The target is a DUF7674 family protein from Enterobacterales; the chain shown may be one domain of a longer protein. The binder is a nanobody of 126 residues. Every structure here is modelled, and whether a change helps, harms or leaves binding alone is likewise computed, not measured.

Target sequence: MLSDDFLMRQSLLFSLVGKALVNQLASLNHSEKSALFQHIETGMRSDNDELATAVATGLVESLVTASDENESVWKEIEAYLHVESKKHALAWKNFGQ

The site is mostly helical. One part, from Asp4 to Ser15, offers nonpolar Leu7, Met8 and Leu12 beside acidic Asp4 and Asp5. A second, from Thr53 to Asp68, mixes small residues with acidic Glu61 and Asp68. The third runs from His88 through Ala91 and Trp92 to Lys93, then into a loop with Phe95. The site is therefore greasy in places and negatively charged in others.

Starting binder, the first template: QVQLVESGGGPVEAGGSLRLSCAASGRTSSPLTMAWFRQAPGKEREFLSVLAMIGGRASIADSVKGRFTMSRDPAKITVYLQMNGLKPEDTAVYYCAATRRANPGLLFYPEVYDDWGQGTQVTVSS

A model of the two together, with the target as the first chain:
Amino acid sequence: MLSDDFLMRQSLLFSLVGKALVNQLASLNHSEKSALFQHIETGMRSDNDELATAVATGLVESLVTASDENESVWKEIEAYLHVESKKHALAWKNFGQ
Amino acid sequence: QVQLVESGGGPVEAGGSLRLSCAASGRTSSPLTMAWFRQAPGKEREFLSVLAMIGGRASIADSVKGRFTMSRDPAKITVYLQMNGLKPEDTAVYYCAATRRANPGLLFYPEVYDDWGQGTQVTVSS
Repeated sequence: MLSDDFLMRQSLLFSLVGKALVNQLASLNHSEKSALFQHIETGMRSDNDELATAVATGLVESLVTASDENESVWKEIEAYLHVESKKHALAWKNFGQ
Repeated sequence: QVQLVESGGGPVEAGGSLRLSCAASGRTSSPLTMAWFRQAPGKEREFLSVLAMIGGRASIADSVKGRFTMSRDPAKITVYLQMNGLKPEDTAVYYCAATRRANPGLLFYPEVYDDWGQGTQVTVSS
């Protein structure tokens, strides 16, 4: 059993969720987006360190990466991100810039 | 813990290019973040670049932006540092580092990295 592989697998799965969210963003209404981004923030604030890490490194960072080439998509994501998820996304987006 | 092995260093003329590789060995864990640092004699370790292993997003330090590029091999746990337009001041030991913690504001500090390679020497002659 590879204990460290669990965090990698969780992070990978969450990255696929983030990519899918960006790809489907235009087909979601305001209520659906609000609920999804609230769930992301709940994950970022989880008492389970592995879950919070996987949400941060997998899901939130993939939102940044998947929107890198489309500023209007990024601006919409930024507007829906809550406190902790927005802080992490902005730190990642602006690192080394 | 992952074992990191750098390769590709060596002597090179000013203006030349080198491609450094860092292979992670061991199948018990995979890093989430990998980075390159360098250390010239008598200097502190200098952050050069970082790459998220998921998604492949890389960031490069301003001091080498435009000359150095970090990338990964999608088929294996290997990252590269492509160094172009090398200058004598690029002479240093180049280190690969890895971590599973993601705090982007702290990734330029060596202390946040869990695993380090032994380093590979790059010597740029004028």

Residues are numbered sequentially along each chain. The model does not settle on a reliable placement for this starting binder, so its contacts cannot be read residue by residue.

## Variant 1: L32I and R100Q

Two replacements are made: Leu32 in CDR1 becomes isoleucine, and Arg100 in CDR3 becomes glutamine. What the old residues touch is unknown. The pair is predicted to impair binding, and the template stands. The new side chains have no dependable contacts either. Glutamine lacks arginine's positive charge, which may matter near an acidic surface, but the two effects cannot be separated.

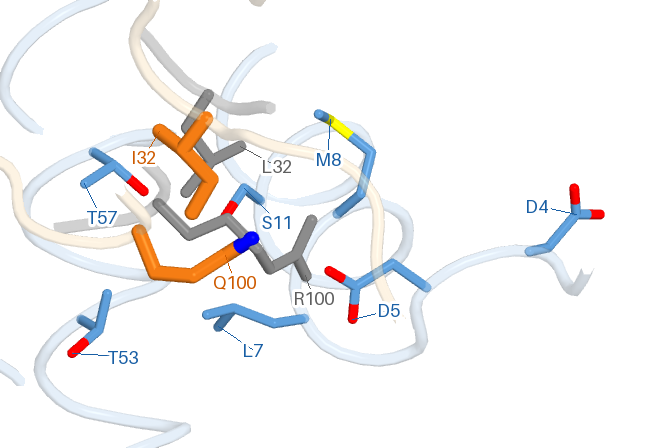
L32I and R100Q in the binder, old side chains gray and new ones orange, with target residues including Asp4, Asp5, Leu7 and Met8 in blue. These views use one predicted model apiece and draw its polar contacts as dashes; the text counts only contacts that most of the models share.

## Variant 2: T28I, I54L and G55L

Thr28 in CDR1 becomes isoleucine, while in CDR2 Ile54 and Gly55 both become leucine. The template gives no trustworthy contacts for any of them. The modelled interface deteriorates, so none of the three is carried forward. The new placement is also unreliable, and the contacts do not explain the result.

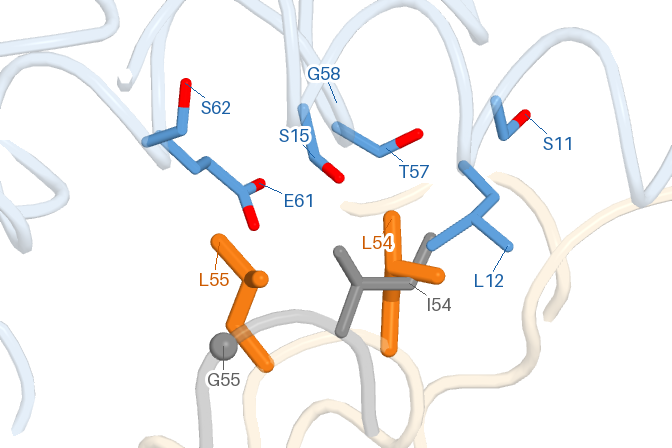
I54L and G55L beside target residues including Ser11, Leu12, Ser15 and Glu61.

## Variant 3: T28S, L32R and V50I

This variant combines T28S and L32R in CDR1 with V50I in CDR2. Again, the old contacts are unresolved. Binding is predicted to be impaired, and the template is kept. L32R is the most drastic change, putting a charged side chain where a nonpolar one was. That may contribute, though the other two replacements could as well.

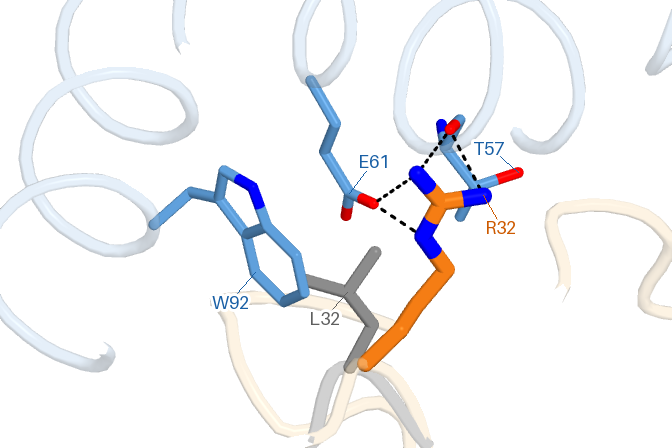
L32R beside target residues Thr57, Glu61 and Trp92, with the old binder laid onto the new pose.

## Variant 4: S30N, S59G and L107G

Ser30 in CDR1 becomes asparagine, Ser59 in CDR2 becomes glycine, and Leu107 in CDR3 becomes glycine. None has a contact that can be trusted in the template. The set is predicted to be damaging and is dropped. Two of the replacements remove a side chain altogether, and glycine also makes a loop more flexible; either could play a part, but no single replacement can be blamed.

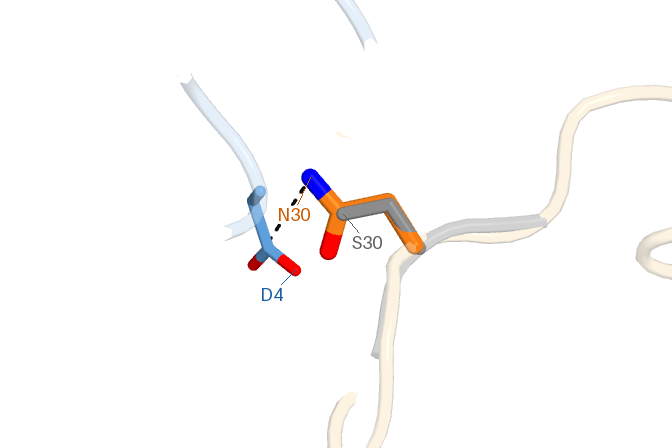
S30N beside target residue Asp4, with the old binder laid onto the new pose.

## Variant 5: L32Y

Leu32 in CDR1 is replaced alone, by tyrosine, and its old contacts remain unresolved. The modelled interface deteriorates, and leucine stays. Because nothing else changes, the effect belongs to this position. Tyrosine is larger and carries a polar hydroxyl, so it may suit the leucine's surroundings poorly, but no reliable contacts exist to confirm this.

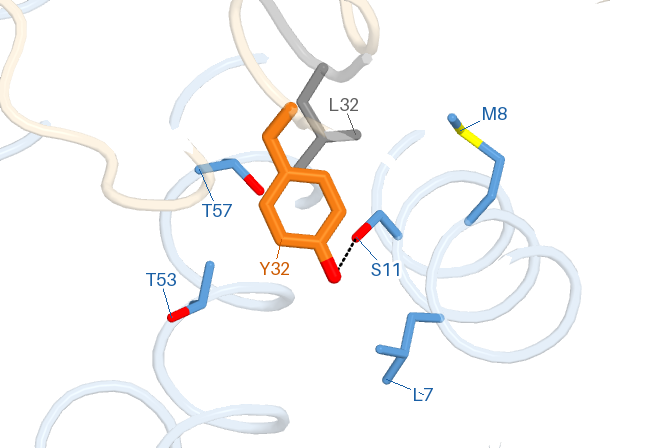
L32Y beside target residues Leu7, Met8, Ser11, Thr53 and Thr57.

## Variant 6: S29V

Ser29 in CDR1, whose contacts are also unresolved, becomes valine. This single replacement is predicted to improve binding, and S29V enters the template. The model now settles on a placement in which Val29 lies against the target's Asp5. Valine offers more nonpolar surface than serine, which may help it rest against the carbon portion of the aspartate; it does not answer the acid's charge.

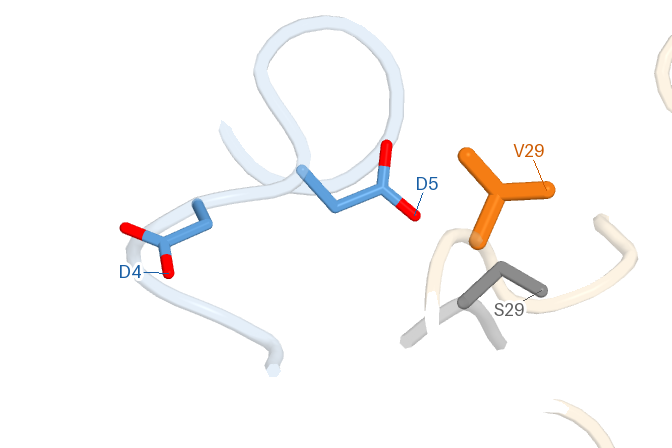
S29V beside target residues Asp4 and Asp5.

## Variant 7: S30Y, L32A and F108I

The template's contacts can now be read. In CDR1, the backbone of Ser30 hydrogen bonds to Asp5, and Leu32 nestles against Leu7, Met8 and Thr57. In CDR3, Phe108 rests on Phe95. The replacements are S30Y, L32A and F108I. Together they are predicted to be severely damaging, and the template is unchanged. The reliable placement is lost. Alanine is probably too small to fill leucine's place among nonpolar neighbors, but the other two replacements may share the blame.

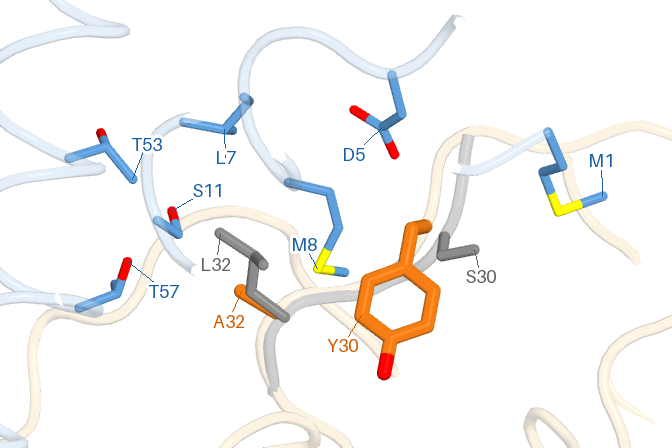
S30Y and L32A beside target residues including Asp5, Leu7, Met8 and Thr57, with the variant laid onto the earlier design's pose.

## Variant 8: G55R

Gly55 in CDR2, which has no lasting contact with the target, is replaced by arginine. On this template the single replacement is predicted to impair binding greatly, and glycine is retained. No dependable placement emerges for the arginine, so the contacts offer no explanation.

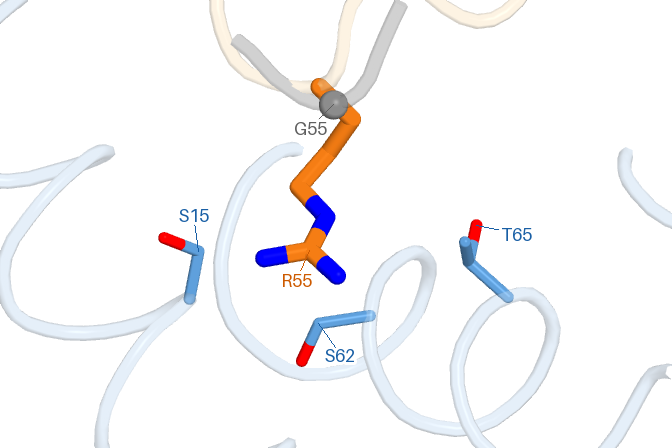
G55R beside target residues Ser15, Ser62 and Thr65.

## Variant 9: V29S, A102F and N103G

V29S returns CDR1 position 29 to serine, giving up the valine's contact with Asp5. In CDR3, A102F replaces an alanine that only grazes Thr53, Ala56, Thr57 and His88, and N103G replaces an asparagine without lasting contact. The modelled interface deteriorates, and the template keeps all three old residues. The placement again becomes unreliable. Losing valine's nonpolar surface agrees with the effect of S29V, but the CDR3 replacements may also contribute.

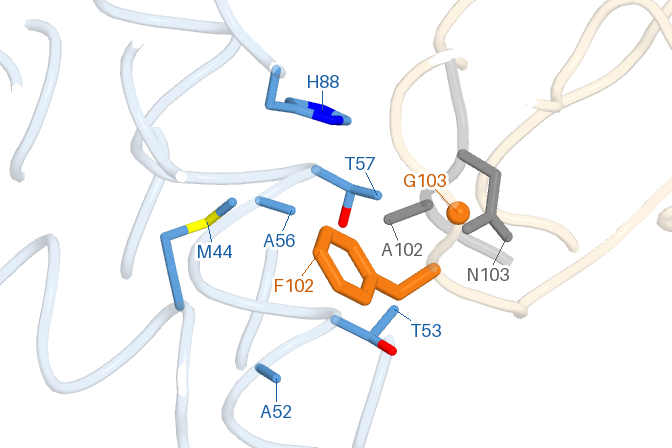
A102F and N103G beside target residues including Met44, Thr53, Ala56 and His88.

## Variant 10: I54N, R57D and P104H

In CDR2, Ile54 lies against Met8, Ser11 and Leu12, while Arg57 forms a salt bridge with Asp68, hydrogen bonds to the backbone of Trp92 and covers that tryptophan's surface. In CDR3, Pro104 rests on His88, Ala91 and Trp92. They become asparagine, aspartate and histidine. The combination is predicted to be highly damaging and is discarded. No reliable placement remains. R57D sets a negative charge where a positive one had met Asp68, a likely source of repulsion, though the three effects are not separated.

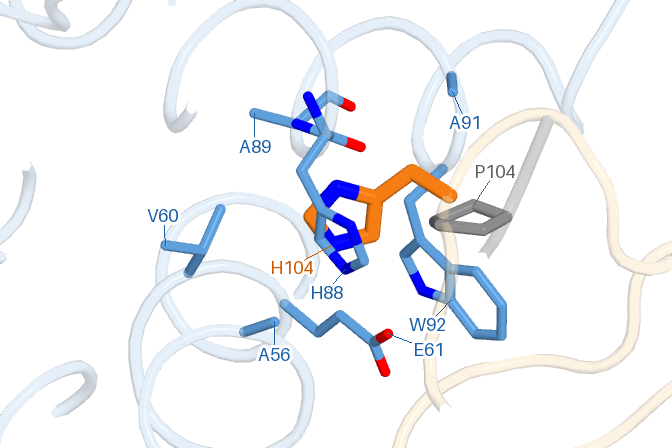
P104H beside target residues including Glu61, His88, Ala91 and Trp92, with the variant laid onto the earlier design's pose.

## Variant 11: R101K, P104I and G105L

All three replacements lie in CDR3. Arg101 has no lasting contact, Pro104 covers His88, Ala91 and Trp92, and Gly105 makes only slight contact with Ala91. The set is predicted to be advantageous, and all three replacements join the template. Ile104 keeps proline's contacts and adds Phe95; Leu105 now sits firmly against Ala91; Lys101 still touches nothing consistently. Elsewhere, Arg57 gains contact with Phe95 as Phe108 loses it. The added nonpolar surface at 104 and 105 suits this greasy patch and may explain the gain, which cannot be assigned to one replacement.

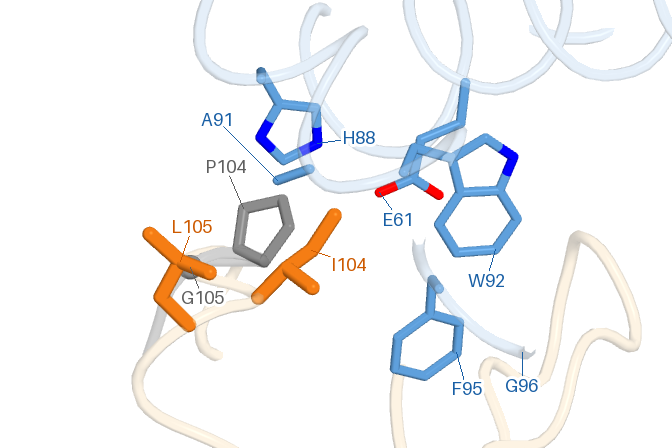
P104I and G105L beside target residues including His88, Ala91, Trp92 and Phe95.

## Variant 12: G55R and R100N

G55R returns, now on a template with the new CDR3 residues and alongside R100N. Gly55 only brushes Trp92, whereas Arg100 forms a salt bridge with Asp5 and lies against Leu7. The modelled interface improves greatly, and both replacements are carried forward. Arg55 forms a salt bridge with Glu61, hydrogen bonds to Ser15 and to the backbone of Thr57, and lies along Glu61, Thr65 and Trp92. Asn100 exchanges the salt bridge for a hydrogen bond to Asp4 and stays against Leu7. Ile54 loses Ser11 and Leu12. Arginine's charge complements Glu61, a plausible source of the gain, but G55R fared badly alone on an earlier template, so the share owed to R100N or to the changed background is unknown.

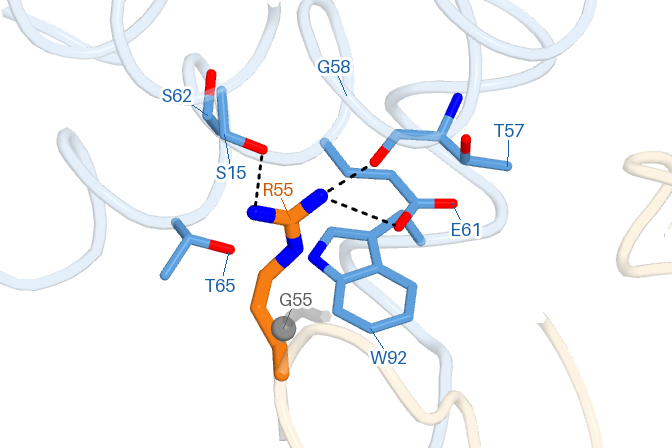
G55R beside target residues including Ser15, Thr57, Glu61 and Trp92.

## Variant 13: N100R and A102F

Both replacements are in CDR3. Asn100 hydrogen bonds to Asp4 and touches Leu7; Ala102 sits against Thr53. The pair is predicted to be tolerated, with binding about level, and the template is not altered. Arg100 restores the salt bridge with Asp5 and keeps Leu7, while Phe102 spreads over the target's Ala52, Thr53 and Ala56. The binder's Leu32, however, loses Leu7. These gains and losses may roughly cancel.

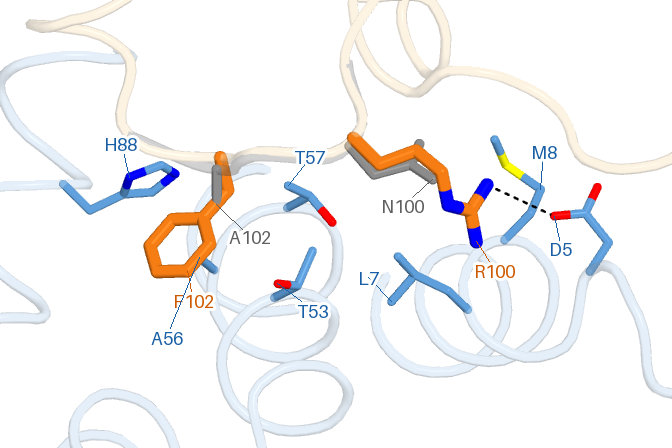
N100R and A102F beside target residues including Asp5, Leu7, Thr53 and Ala56.

## Variant 14: R57F

Arg57 in CDR2 holds a salt bridge with Asp68, a hydrogen bond to the backbone of Trp92, and broad contact with Trp92 and Phe95. Replacing it with phenylalanine is predicted to impair binding severely, so arginine stays. The placement becomes unreliable. Phenylalanine could still meet aromatic neighbors, but it has no charge to offer Asp68, which probably accounts for much of the loss.

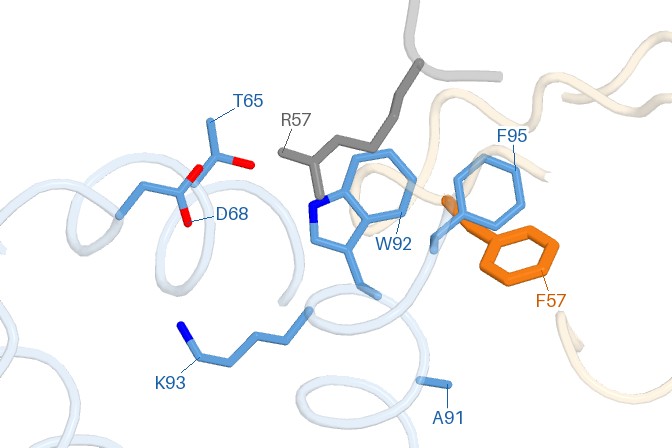
R57F beside target residues including Asp68, Trp92 and Phe95, with the variant laid onto the earlier design's pose.

## Variant 15: R57D

The same arginine, with the same contacts to Asp68, Trp92 and Phe95, is now replaced by aspartate. This too is predicted to be greatly damaging, and the template keeps Arg57. No dependable contacts survive. The likely reason is reversed charge: an acid here would face the acidic Asp68.

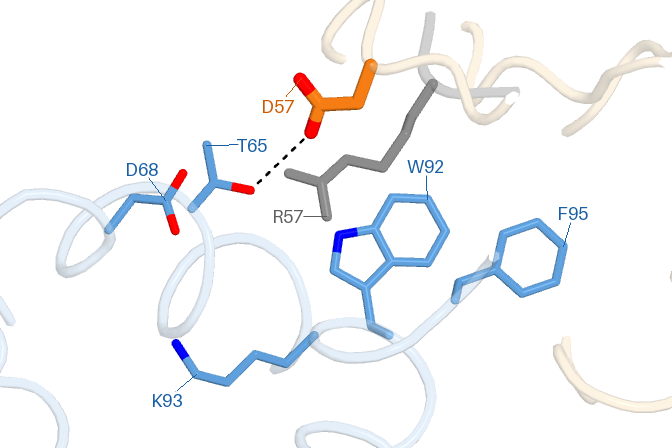
R57D beside target residues including Asp68, Trp92 and Phe95.

## Variant 16: I54L

Ile54 in CDR2 rests on Met8 and is replaced by leucine. Predicted binding is essentially unchanged, and isoleucine remains in the template. Leu54 touches Met8, Ser11 and Leu12, yet this wider contact brings no clear benefit. The two side chains are similar in size and equally nonpolar, which fits the even result.

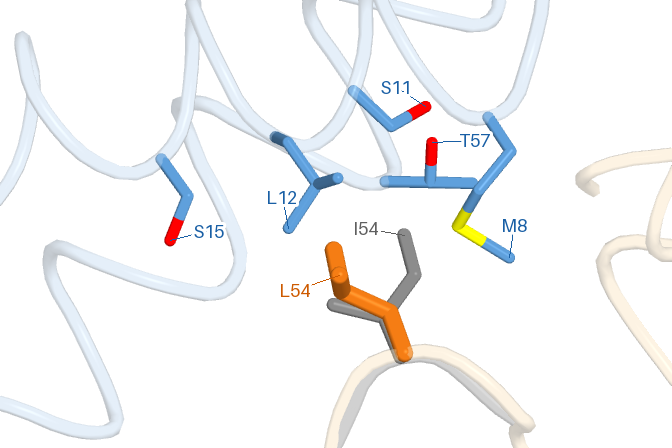
I54L beside target residues including Met8, Ser11 and Leu12.

## Variant 17: S30T and I104L

Ser30 in CDR1 has only slight contact with Asp5 and Met8; Ile104 in CDR3 covers His88, Ala91, Trp92 and Phe95. They become threonine and leucine. The modelled interface holds steady, and neither replacement is adopted. Thr30 settles against Met8, and Leu104 keeps all four of isoleucine's contacts. Both replacements are conservative, which may be why little changes.

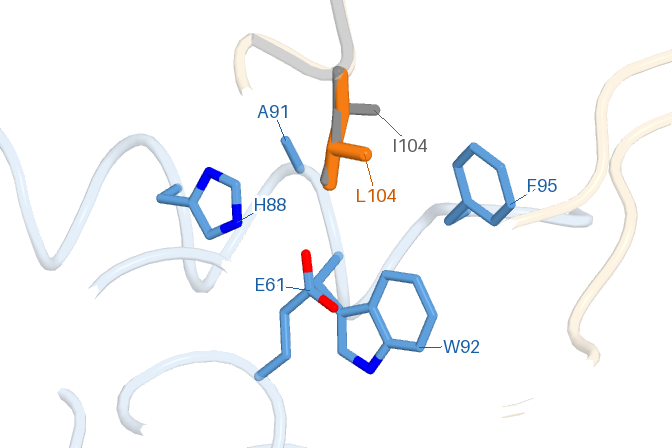
I104L beside target residues Glu61, His88, Ala91, Trp92 and Phe95.

## Variant 18: T28V

Thr28 in CDR1, which only skims Asp5, becomes valine. The replacement is predicted to be tolerated, with no real gain or loss, and threonine is kept. Val28 has no lasting contact with the target. Since the threonine contributed so little contact, its removal would be expected to matter little.

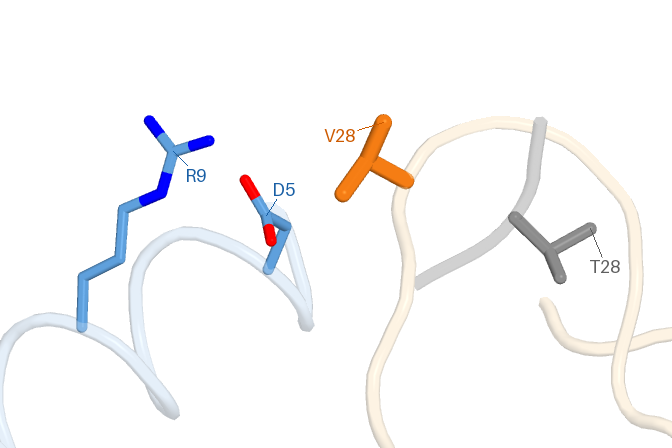
T28V beside target residues Asp5 and Arg9, with the old binder laid onto the new pose.

## The best design and what the target wants

The best design overall is the template set by Variant 12, carrying S29V, G55R, R100N, R101K, P104I and G105L. It is predicted to bind far better than the starting binder, and its modelled placement is now a confident one.

Best design: QVQLVESGGGPVEAGGSLRLSCAASGRTVSPLTMAWFRQAPGKEREFLSVLAMIRGRASIADSVKGRFTMSRDPAKITVYLQMNGLKPEDTAVYYCAATNKANILLLFYPEVYDDWGQGTQVTVSS

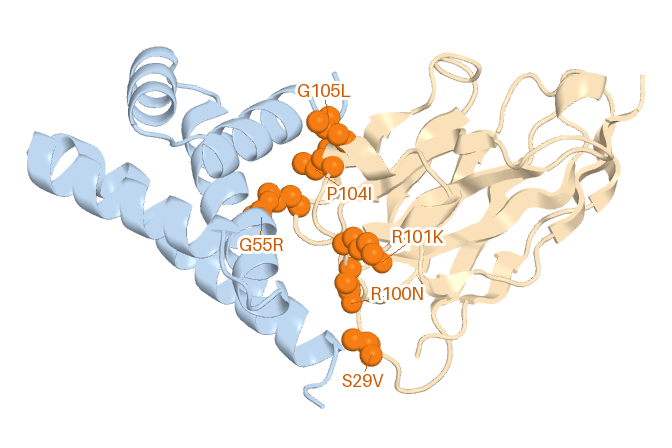
The whole modelled complex, target pale blue and binder pale orange, with the side chains that differ from the starting binder as orange spheres.

The predictions favor a binder that meets the acids with positive charge and covers the greasy patches with nonpolar side chains. Position 57 gives the clearest lesson: it wants arginine, which pairs with Asp68 and lies over Trp92 and Phe95. Neither an aromatic nor an acidic residue replaces it. Arginine at 55 pairs with Glu61 in the best design, but its value appears to depend on the rest of the binder.

Position 32 favors leucine, set against Leu7 and Met8. Tyrosine alone is predicted to be worse, and isoleucine, arginine and alanine all fail in company. Position 54 needs a nonpolar side chain over Met8, with isoleucine and leucine equivalent. Valine is preferred to serine at 29. At 104, isoleucine or leucine covers His88, Ala91, Trp92 and Phe95, and leucine at 105 adds contact with Ala91, though its separate value is untested.

Position 100 is more forgiving: asparagine and arginine both reach the acidic end of the site. Position 28 matters little when threonine becomes valine. What to avoid, on these predictions, is an acid facing Asp68, or a polar, charged or undersized side chain where leucine 32 sits.